Mutating a minibinder against a LysR-family regulator

Target, a LysR-family DNA-binding transcriptional regulator from Actinomycetes: MNLRQLQYFVTVVEEGSFTRAAQRLYVAQPSLSKQLAALEKELGGPLLERLPRGVRLTPSGRAFLPDARATVLSAERARRSARMTHDLTGGELEIATLFSIAIGLLPDSIRALRTRHPGILVSLREYVHREQLEDDVRSGVSDIAIGPKPRTWDGPVTSLGWEEFVVLLPEGDPLLRTTGRVELSDLADRRWVLPDPSAGMAPLVVAACRDAGFVPQPAVRSAQVEALARFAACGLGPTLLPDNVIPGDLRHLVRRLRRPLARELAAYTRMTWSPVASAFLDELWDPRAAARPANAFVPG

Starting binder: MEEVIQKIEFYLETMDKAVKELKQFLKWIRKNASLMPEKEAKEAVKRQVGLNIRRARKILEVIEEELEKL

Folding the sequences together gives this model.
């Protein structure tokens, strides 16, 4: 049994297809199949079943997968640690984050890191859902996570300040005639542009509306943050988004809530900061980062 | 004047949070240092304490900037 075989197995499971796994691994599909057959022979039986429409884990495969995945991730972590030096002239920084945070928070900090350390390759591993982000980082994925502050975490956590959500109103909405804050309950009778239920911010949006006394009725759903903004602007209904992801050409359609909806952002890692993660934190952490808004609704 | 005072109070709260995070890290590393080579544990402590020292400097700098507005 070797790391190549484990990596092949995990990749076939993740892709659900031998062909796609072979493409992702840059190997011929017959070579991939041969390595997996050898692994299965050594373990005394099949880990996978080929189906007409994909691949399924056997009972042995389901039992094997958690430790196989942990082994592959541990080997990648070991490889990253060996390539990391105190000399930051080279190296790699992998950031695990959410799509909205990658757009709204990270570009300036990554540019600053690259300016100070031009030899560092930066890559992003982007997640739709915060739970998957936290689970992968707990298993050793990436050098640093940037996301909503975890409720519990065994390892370093650094607060990055607070992110406020704003209402984006359709062009021509009567509430745009005011310059003040709006009551979320004043939007209760609207059809809404909502995040897809699988999106990490969807529970926050629903919880805020429920706290305001209503359940938002959808006109459109999307998992894409920029699509939510454009659908709202074009007249399909209001939406709630983090302030820092609003396109500049749509700023005139933004209204703040009278009772702010906010979440705390944090950087965190499984055990200790790598040298490149520490260097990135120096660029990312700002004492001027936004405080918790007064009287904010903060869904758990 | 009130705005300056409120900002300084906020920055002091930021300092308290940074101290709490460092204390939590020190508890964690004391408990978990045996899970890594001794050299790696020492470097992790240097990095975390170094981060907190640099943060403290940044906090003091922004407090100084607020005082200059008076």
């Amino acid at each position: 049994m070797n790391l190549r075989q484990l990596q092949y197995f995990v990749t076939v499971v993740e892709e659900g297809s031998f062909t796609r796994a072979a493409q992702r691994l840059y190997v011929a599909q017959p070579s991939l199949s041969k390595q997996l057959a050898a692994l299965e022979k050594e373990l005394g039986g099949p880990l996978l079943e080929r189906l007409p429409r994909g691949v399924r884990l056997t009972p042995s495969g389901r039992a094997f997968l958690p430790d196989a995945r942990a082994t592959v991730l541990s080997a990648e972590r070991a490889r990253r640690s060996a390539r990391m030096t105190h000399d930051l002239t080279g190296g790699e920084l992998e950031i695990a984050t959410l799509f909205s945070i990658a757009i709204g928070l990270l570009p300036d900090s990554i540019r600053a890191l690259r300016t100070r350390h031009p030899g560092i390759l930066v890559s992003l591993r982007e997640y739709v859902h915060r739970e998957q982000l936290e689970d992968d980082v707990r298993s050793g994925v990436s050098d640093i996570a940037i996301g909503p502050k975890p409720r519990t975490w065994d390892g370093p956590v650094t607060s990055l300040g607070w992110e406020e959500f704003v209402v984006l109103l359709p062009e021509g909405d009567p509430l745009l005639r005011t310059t003040g804050r709006v009551e979320l309950s004043d939007l209760a009778d609207r059809r809404w542009v909502l995040p897809d239920p699988s999106a990490g911010m969807a529970p926050l949006v629903v919880a805020a509306c429920r706290d305001a006394g209503f359940v938002p009725q959808p006109a459109v759903r999307s998992a894409q943050v920029e699509a939510l903004a454009r659908f709202a602007a074009c007249g399909l209904g209001p939406t709630l988004l983090p302030d820092n992801v609003i396109p500049g050409d749509l700023r005139h359609l933004v209204r703040r809530l009278r009772r702010p909806l906010a979440r705390e952002l944090a950087a965190y890692t499984r055990m200790t900061w790598s040298p490149v993660a520490s260097a990135f934190l120096d660029e990312l952490w700002d004492p001027r980062a936004a405080a918790r808004p007064a009287n904010a609704f903060v869904p758990g | 004047m009130e705005e300056v005072i409120q900002k300084i109070e906020f920055y002091l709260e930021t300092m308290d949070k940074a101290v709490k995070e460092l204390k939590q890290f020190l508890k964690w590393i004391r408990k978990n240092a045996s899970l890594m080579p001794e050299k790696e544990a020492k470097e992790a402590v240097k990095r975390q304490v170094g981060l907190n020292i640099r943060r403290a400097r940044k906090i003091l700098e922004v407090i100084e900037e607020e005082l200059e507005k008076l």

The binder's two helices cover a site made of the target's Asp154–Ser159 loop and strand, Glu264, and the loops and helix from Met271 to Ala291. Residues numbered up to 70 are the binder's, and higher numbers are the target's. All structures and changes in binding are computed, not measured.

Trial 1. T14V/R47A strengthens predicted binding and becomes the parent sequence. On helix 1, Val14 keeps threonine's contact with Trp285 and adds Pro287, nonpolar neighbors that plausibly suit a methyl better than a hydroxyl. On helix 2, Ala47 only rests against Trp273, giving up arginine's backbone hydrogen bond there and its reach to Ser274, Pro275 and Ser278. Neither mutation is tested alone.

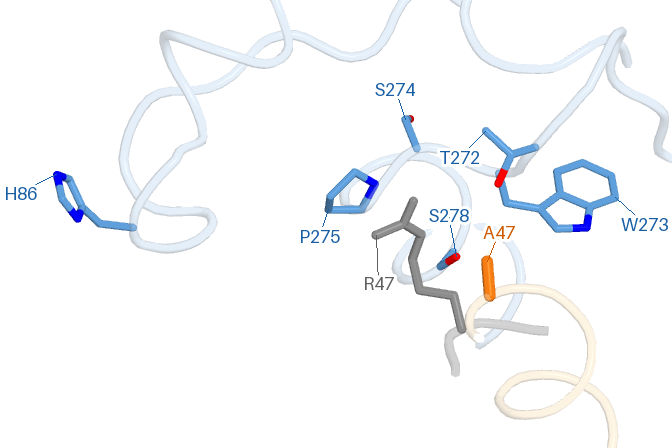
R47A near target Trp273, Pro275 and Ser278, with the old side chain gray, the new one orange and target residues blue. Throughout, dashed lines are the polar contacts of just the one model drawn; the text counts only contacts that most of the models share.

Trial 2. A44I/L51M/V62E, all on helix 2, is far inferior by the score. Ile44 presses against Thr272, which alanine only grazes, and Met51 keeps leucine's partners. Glu62 loses Pro287, and the Glu65–Arg288 salt bridge disappears, suggesting that a charge fits poorly beside this proline.

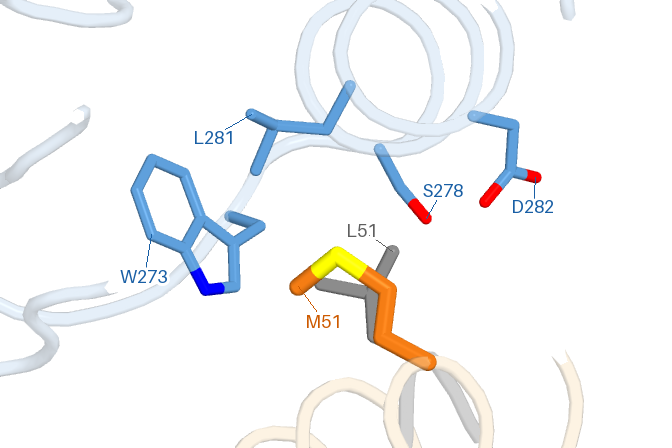
L51M beside target Trp273, Ser278 and Leu281.

Trial 3. Q48T/L51M gives a poorer predicted binder. Thr48 touches Trp273 but lacks glutamine's hydrogen bond to it, perhaps being too short. Met51 again meets Trp273, Ser278 and Leu281, while Lys17 loses Ser159.

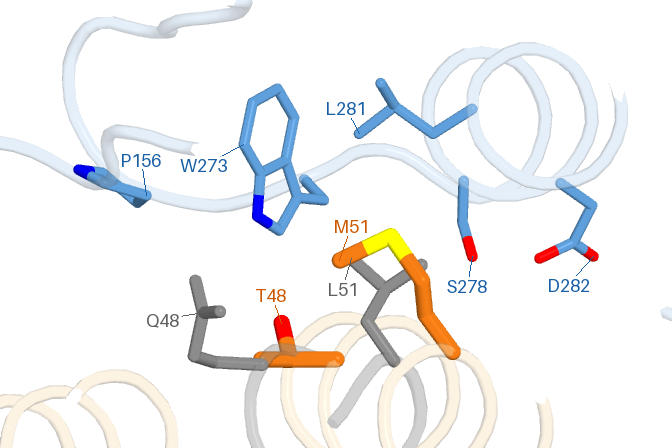
Q48T/L51M with target Trp273, Ser278 and Leu281.

Trial 4. With I8L/V62Y, predicted binding is weaker. Position 8, on helix 1, has no steady target contact either way. Tyr62 retains Pro287 and Arg288 and hydrogen-bonds to the arginine, but the Glu65 salt bridge is lost, possibly crowded out by the ring.

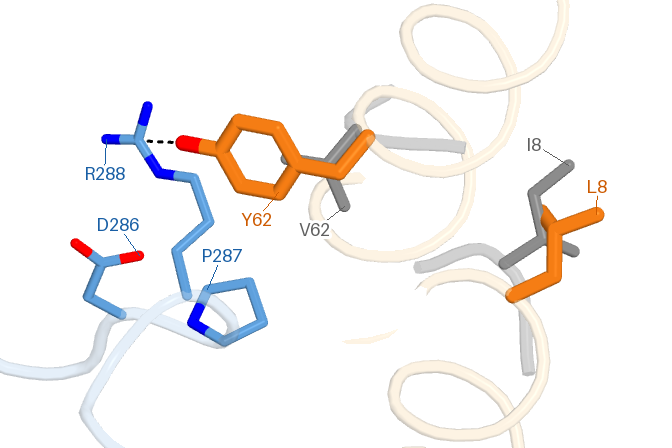
I8L/V62Y, with target Pro287 and Arg288 shown.

Trial 5. W28L/E40A is predicted to be strongly deleterious. On helix 1, Trp28 hydrogen-bonds to Asp154 and spans Gly155 and Met271. Leucine, smaller and without a side-chain donor, loses the bonds and Met271. That seems the likelier cause, since Glu40 on helix 2 gives up only a faint touch on Met271.

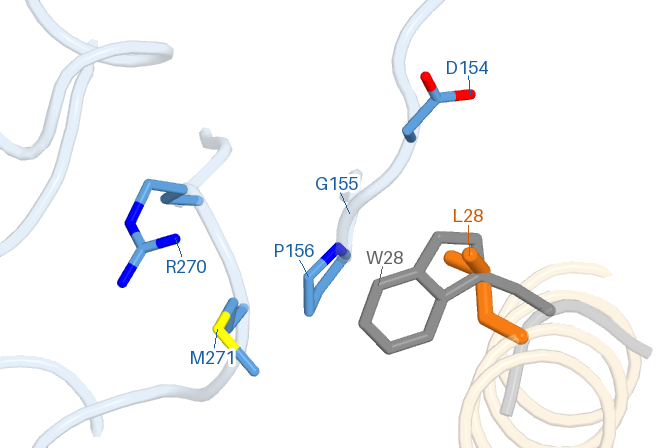
W28L against target Asp154, Gly155 and Met271.

Trial 6. R54H/R55N is inferior to the parent sequence by the score. Midway along helix 2, His54 still touches Asp282, but the shorter, mostly neutral side chain forms no salt bridge. Asn55 keeps Trp285 and loses arginine's hydrogen bond to Thr158, whose bond to Glu21 also goes.

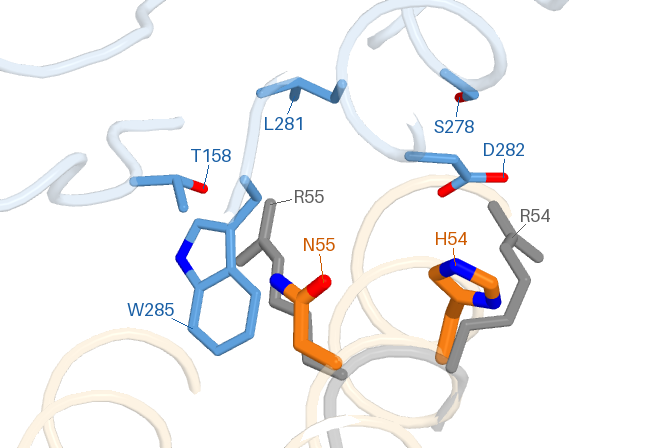
R54H/R55N near target Thr158, Asp282 and Trp285.

Trial 7. Predicted binding weakens with E43L/K58M on helix 2. Position 43 skims Thr272 before and after. Met58 lies against Trp285 and Pro287 as lysine does, but has no amine to hydrogen-bond to the backbone of Asp282 and Trp285, which may explain the decline.

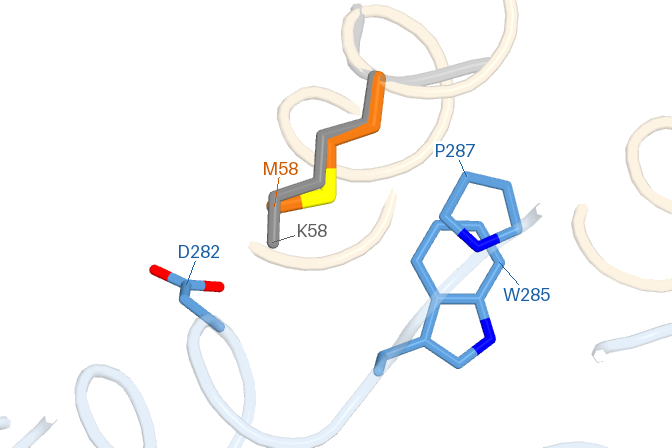
K58M by target Asp282, Trp285 and Pro287, with the old binder overlaid on the new pose.

Trial 8. F25Y/L35K, on helix 1, yields a better predicted binder and is carried forward. Tyr25 covers Pro156 as phenylalanine does, and neither residue at 35 holds a target contact. The contacts leave the gain unexplained, though more polar side chains may suit exposed positions.

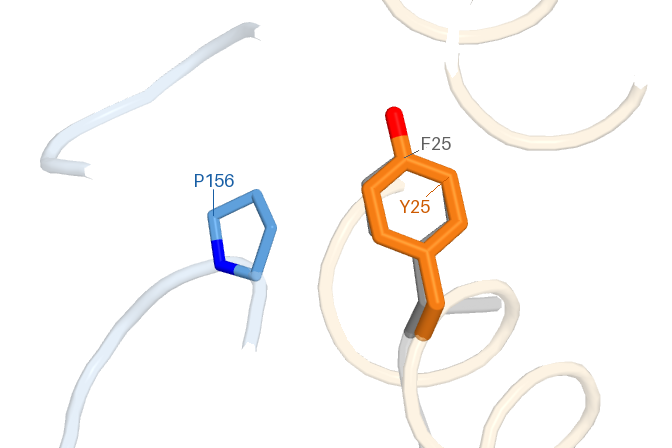
F25Y beside target Pro156.

Trial 9. K35I/M36E is predicted to be deleterious. Ile35 stays clear of the target, while Glu36, in the binder's connecting loop, touches Met271 more than methionine does. The contacts offer no clear cause, although position 35 is hydrophobic again.

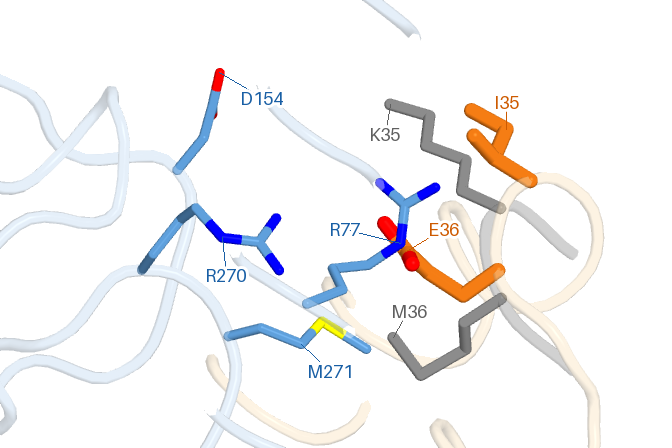
K35I/M36E with target Arg270 and Met271.

Trial 10. R55Q/E61K/V62F, on helix 2, weakens predicted binding. Gln55 keeps Trp285 but loses Thr158, and position 61 remains away from the target. Phe62 retains valine's partners, yet Lys58 loses Pro287, perhaps displaced by the added bulk.

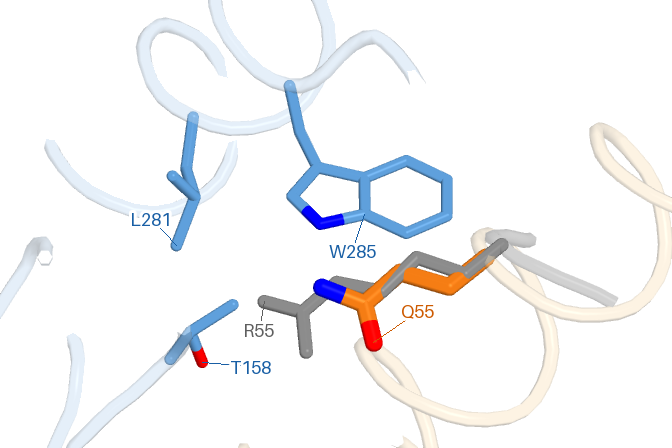
R55Q near target Thr158 and Trp285.

Trial 11. W28Q/A47L is a poorer predicted binder than the parent sequence. Gln28 stays by Asp154 and Gly155 but loses the hydrogen bond, Pro156 and Met271, so polarity alone apparently cannot replace the broad indole. Leu47 extends to Pro275, beyond alanine's reach.

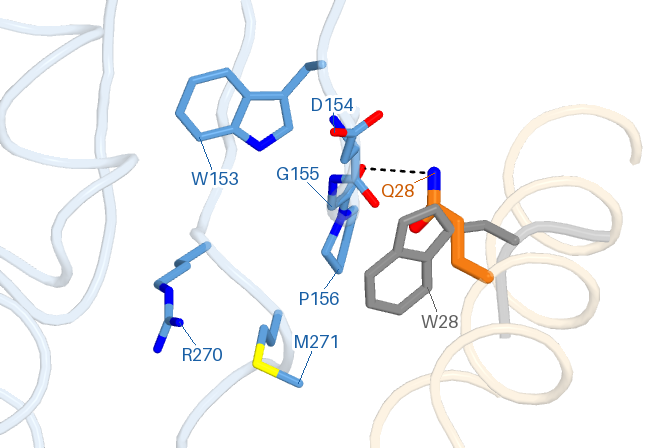
W28Q by target Asp154, Gly155, Pro156 and Met271.

Trial 12. F10Y/A18V/R55Q is superior by the score and becomes the parent sequence. On helix 1, Tyr10 keeps Ala291 and adds a hydrogen bond to the Ala289 backbone, while Val18 reaches Trp285, which alanine does not. Gln55 touches Trp285 and this time preserves the Thr158 hydrogen bond. Because R55Q also appears in trial 10, the new helix 1 contacts are a plausible but unproven source of the gain.

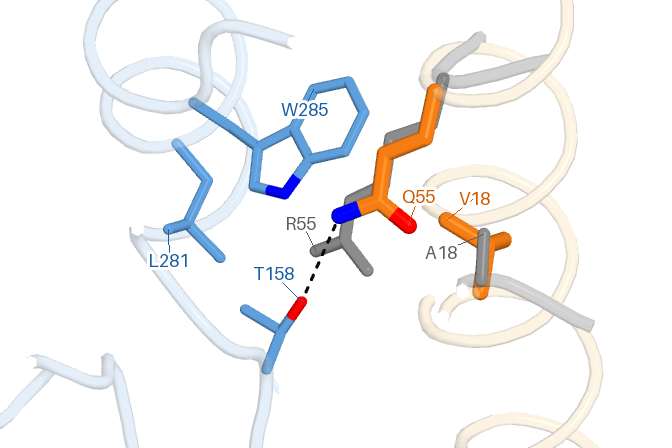
A18V/R55Q around target Thr158 and Trp285.

Trial 13. Predicted binding is much weaker with V14M/E21Q/A47I. Met14 adds Pro287, and Ile47 leans against Trp273 and Pro275. On helix 1, Gln21 keeps a bond to Thr158 but trades the Ser159 backbone for that of Val157, and the Lys17–Glu264 salt bridge breaks. Glutamate's charge may help hold this polar network together.

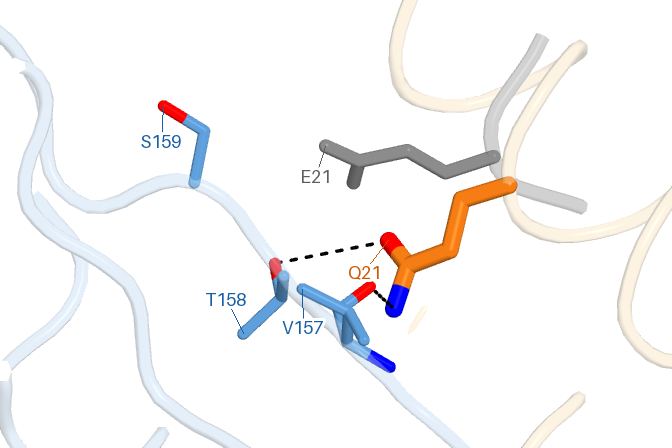
E21Q along target Val157, Thr158 and Ser159.

Trial 14. R54H/K58I is far inferior by the score. His54 again forfeits the Asp282 salt bridge. Ile58 keeps Trp285 and Pro287 but cannot make lysine's backbone hydrogen bonds. Removing both positive charges near Asp282 probably compounds the loss.

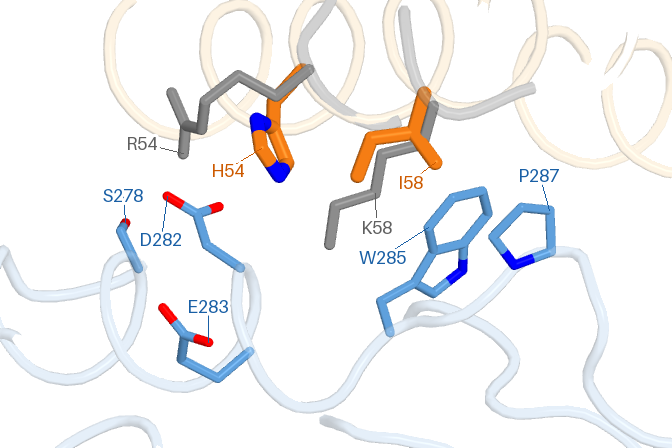
R54H/K58I near target Asp282, Trp285 and Pro287.

Trial 15. Y10I/I59L/V62E is predicted to be deleterious. Ile10 retains Ala291 but has no hydroxyl for Ala289. Leu59, on helix 2, adds Pro287 to its Trp285 contact. As in trial 2, Glu62 loses Pro287 and the Glu65 salt bridge vanishes.

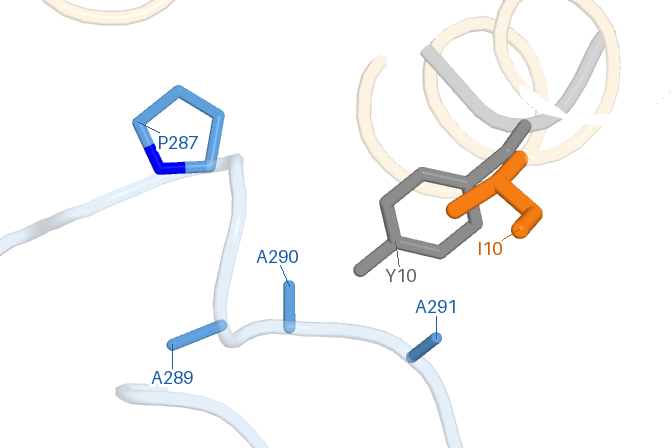
Y10I beside target Ala289 and Ala291.

Trial 16. A44V/E65W makes a much poorer predicted binder. Val44 bears on Thr272, as Ile44 does in trial 2, hinting that room there is limited. Near the end of helix 2, Trp65 only brushes Arg288 and cannot replace glutamate's charge pairing.

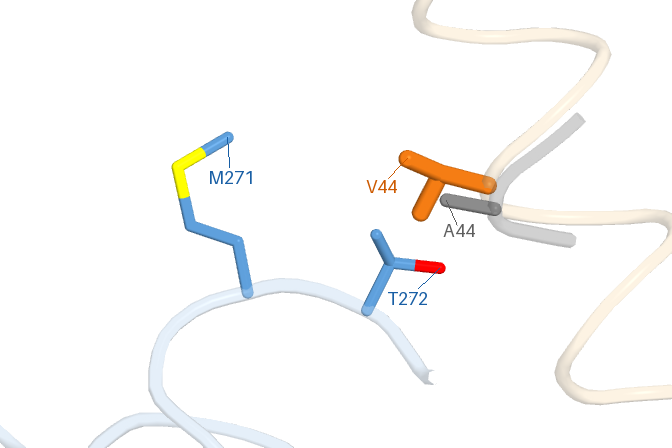
A44V by target Met271 and Thr272.

Trial 17. Y11W/E21N/I59V leaves predicted binding weaker. Trp11 on helix 1 keeps Pro287 and Arg288, and Val59 keeps Trp285. Asn21 bonds to the Val157 backbone instead of Thr158 and Ser159. The Lys17–Glu264 bridge again breaks, consistent with a role for the charge at 21.

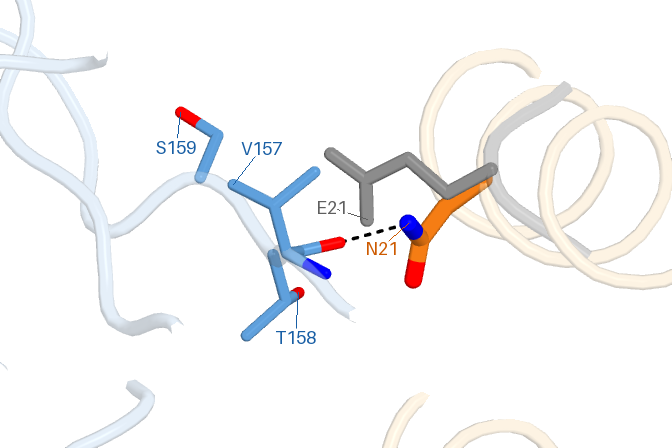
E21N along target Val157, Thr158 and Ser159.

The best design comes from trial 12 and carries F10Y/T14V/A18V/F25Y/L35K/R47A/R55Q. It is far superior to the start by the score, and its interface is modelled with confidence.

Final binder: MEEVIQKIEYYLEVMDKVVKELKQYLKWIRKNASKMPEKEAKEAVKAQVGLNIRQARKILEVIEEELEKL

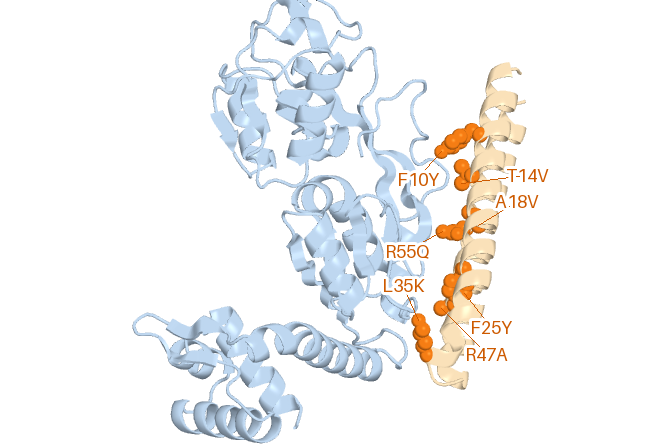
The final complex, with the target pale blue, the binder pale orange and side chains changed from the start as orange spheres.

Because every trial combines mutations, preferences at single positions are inferences. The predictions favor compact hydrophobic side chains around the target's Trp285 and Pro287, supplied by Val14, Val18, Ile59 and Val62, with Leu51 against Trp273 and Leu281. Aromatic residues serve the loops: Trp28 at Asp154 and Met271, Tyr25 at Pro156, Tyr11 at Pro287 and Arg288, and Tyr10 at Ala289.

They also favor matched polar partners: Lys17 for Glu264, Arg54 for Asp282, Glu65 for Arg288 and Lys58 for the backbone of Asp282 and Trp285. Glu21 bonds to Thr158 and Ser159, Gln48 to Trp273, and either arginine or glutamine at 55 can reach Thr158.

The modelled results argue against shrinking Trp28, neutralizing 21, 54, 58 or 65, putting glutamate or an aromatic ring at 62, and growing beyond alanine at 44 or 47, even where the larger side chain adds contact.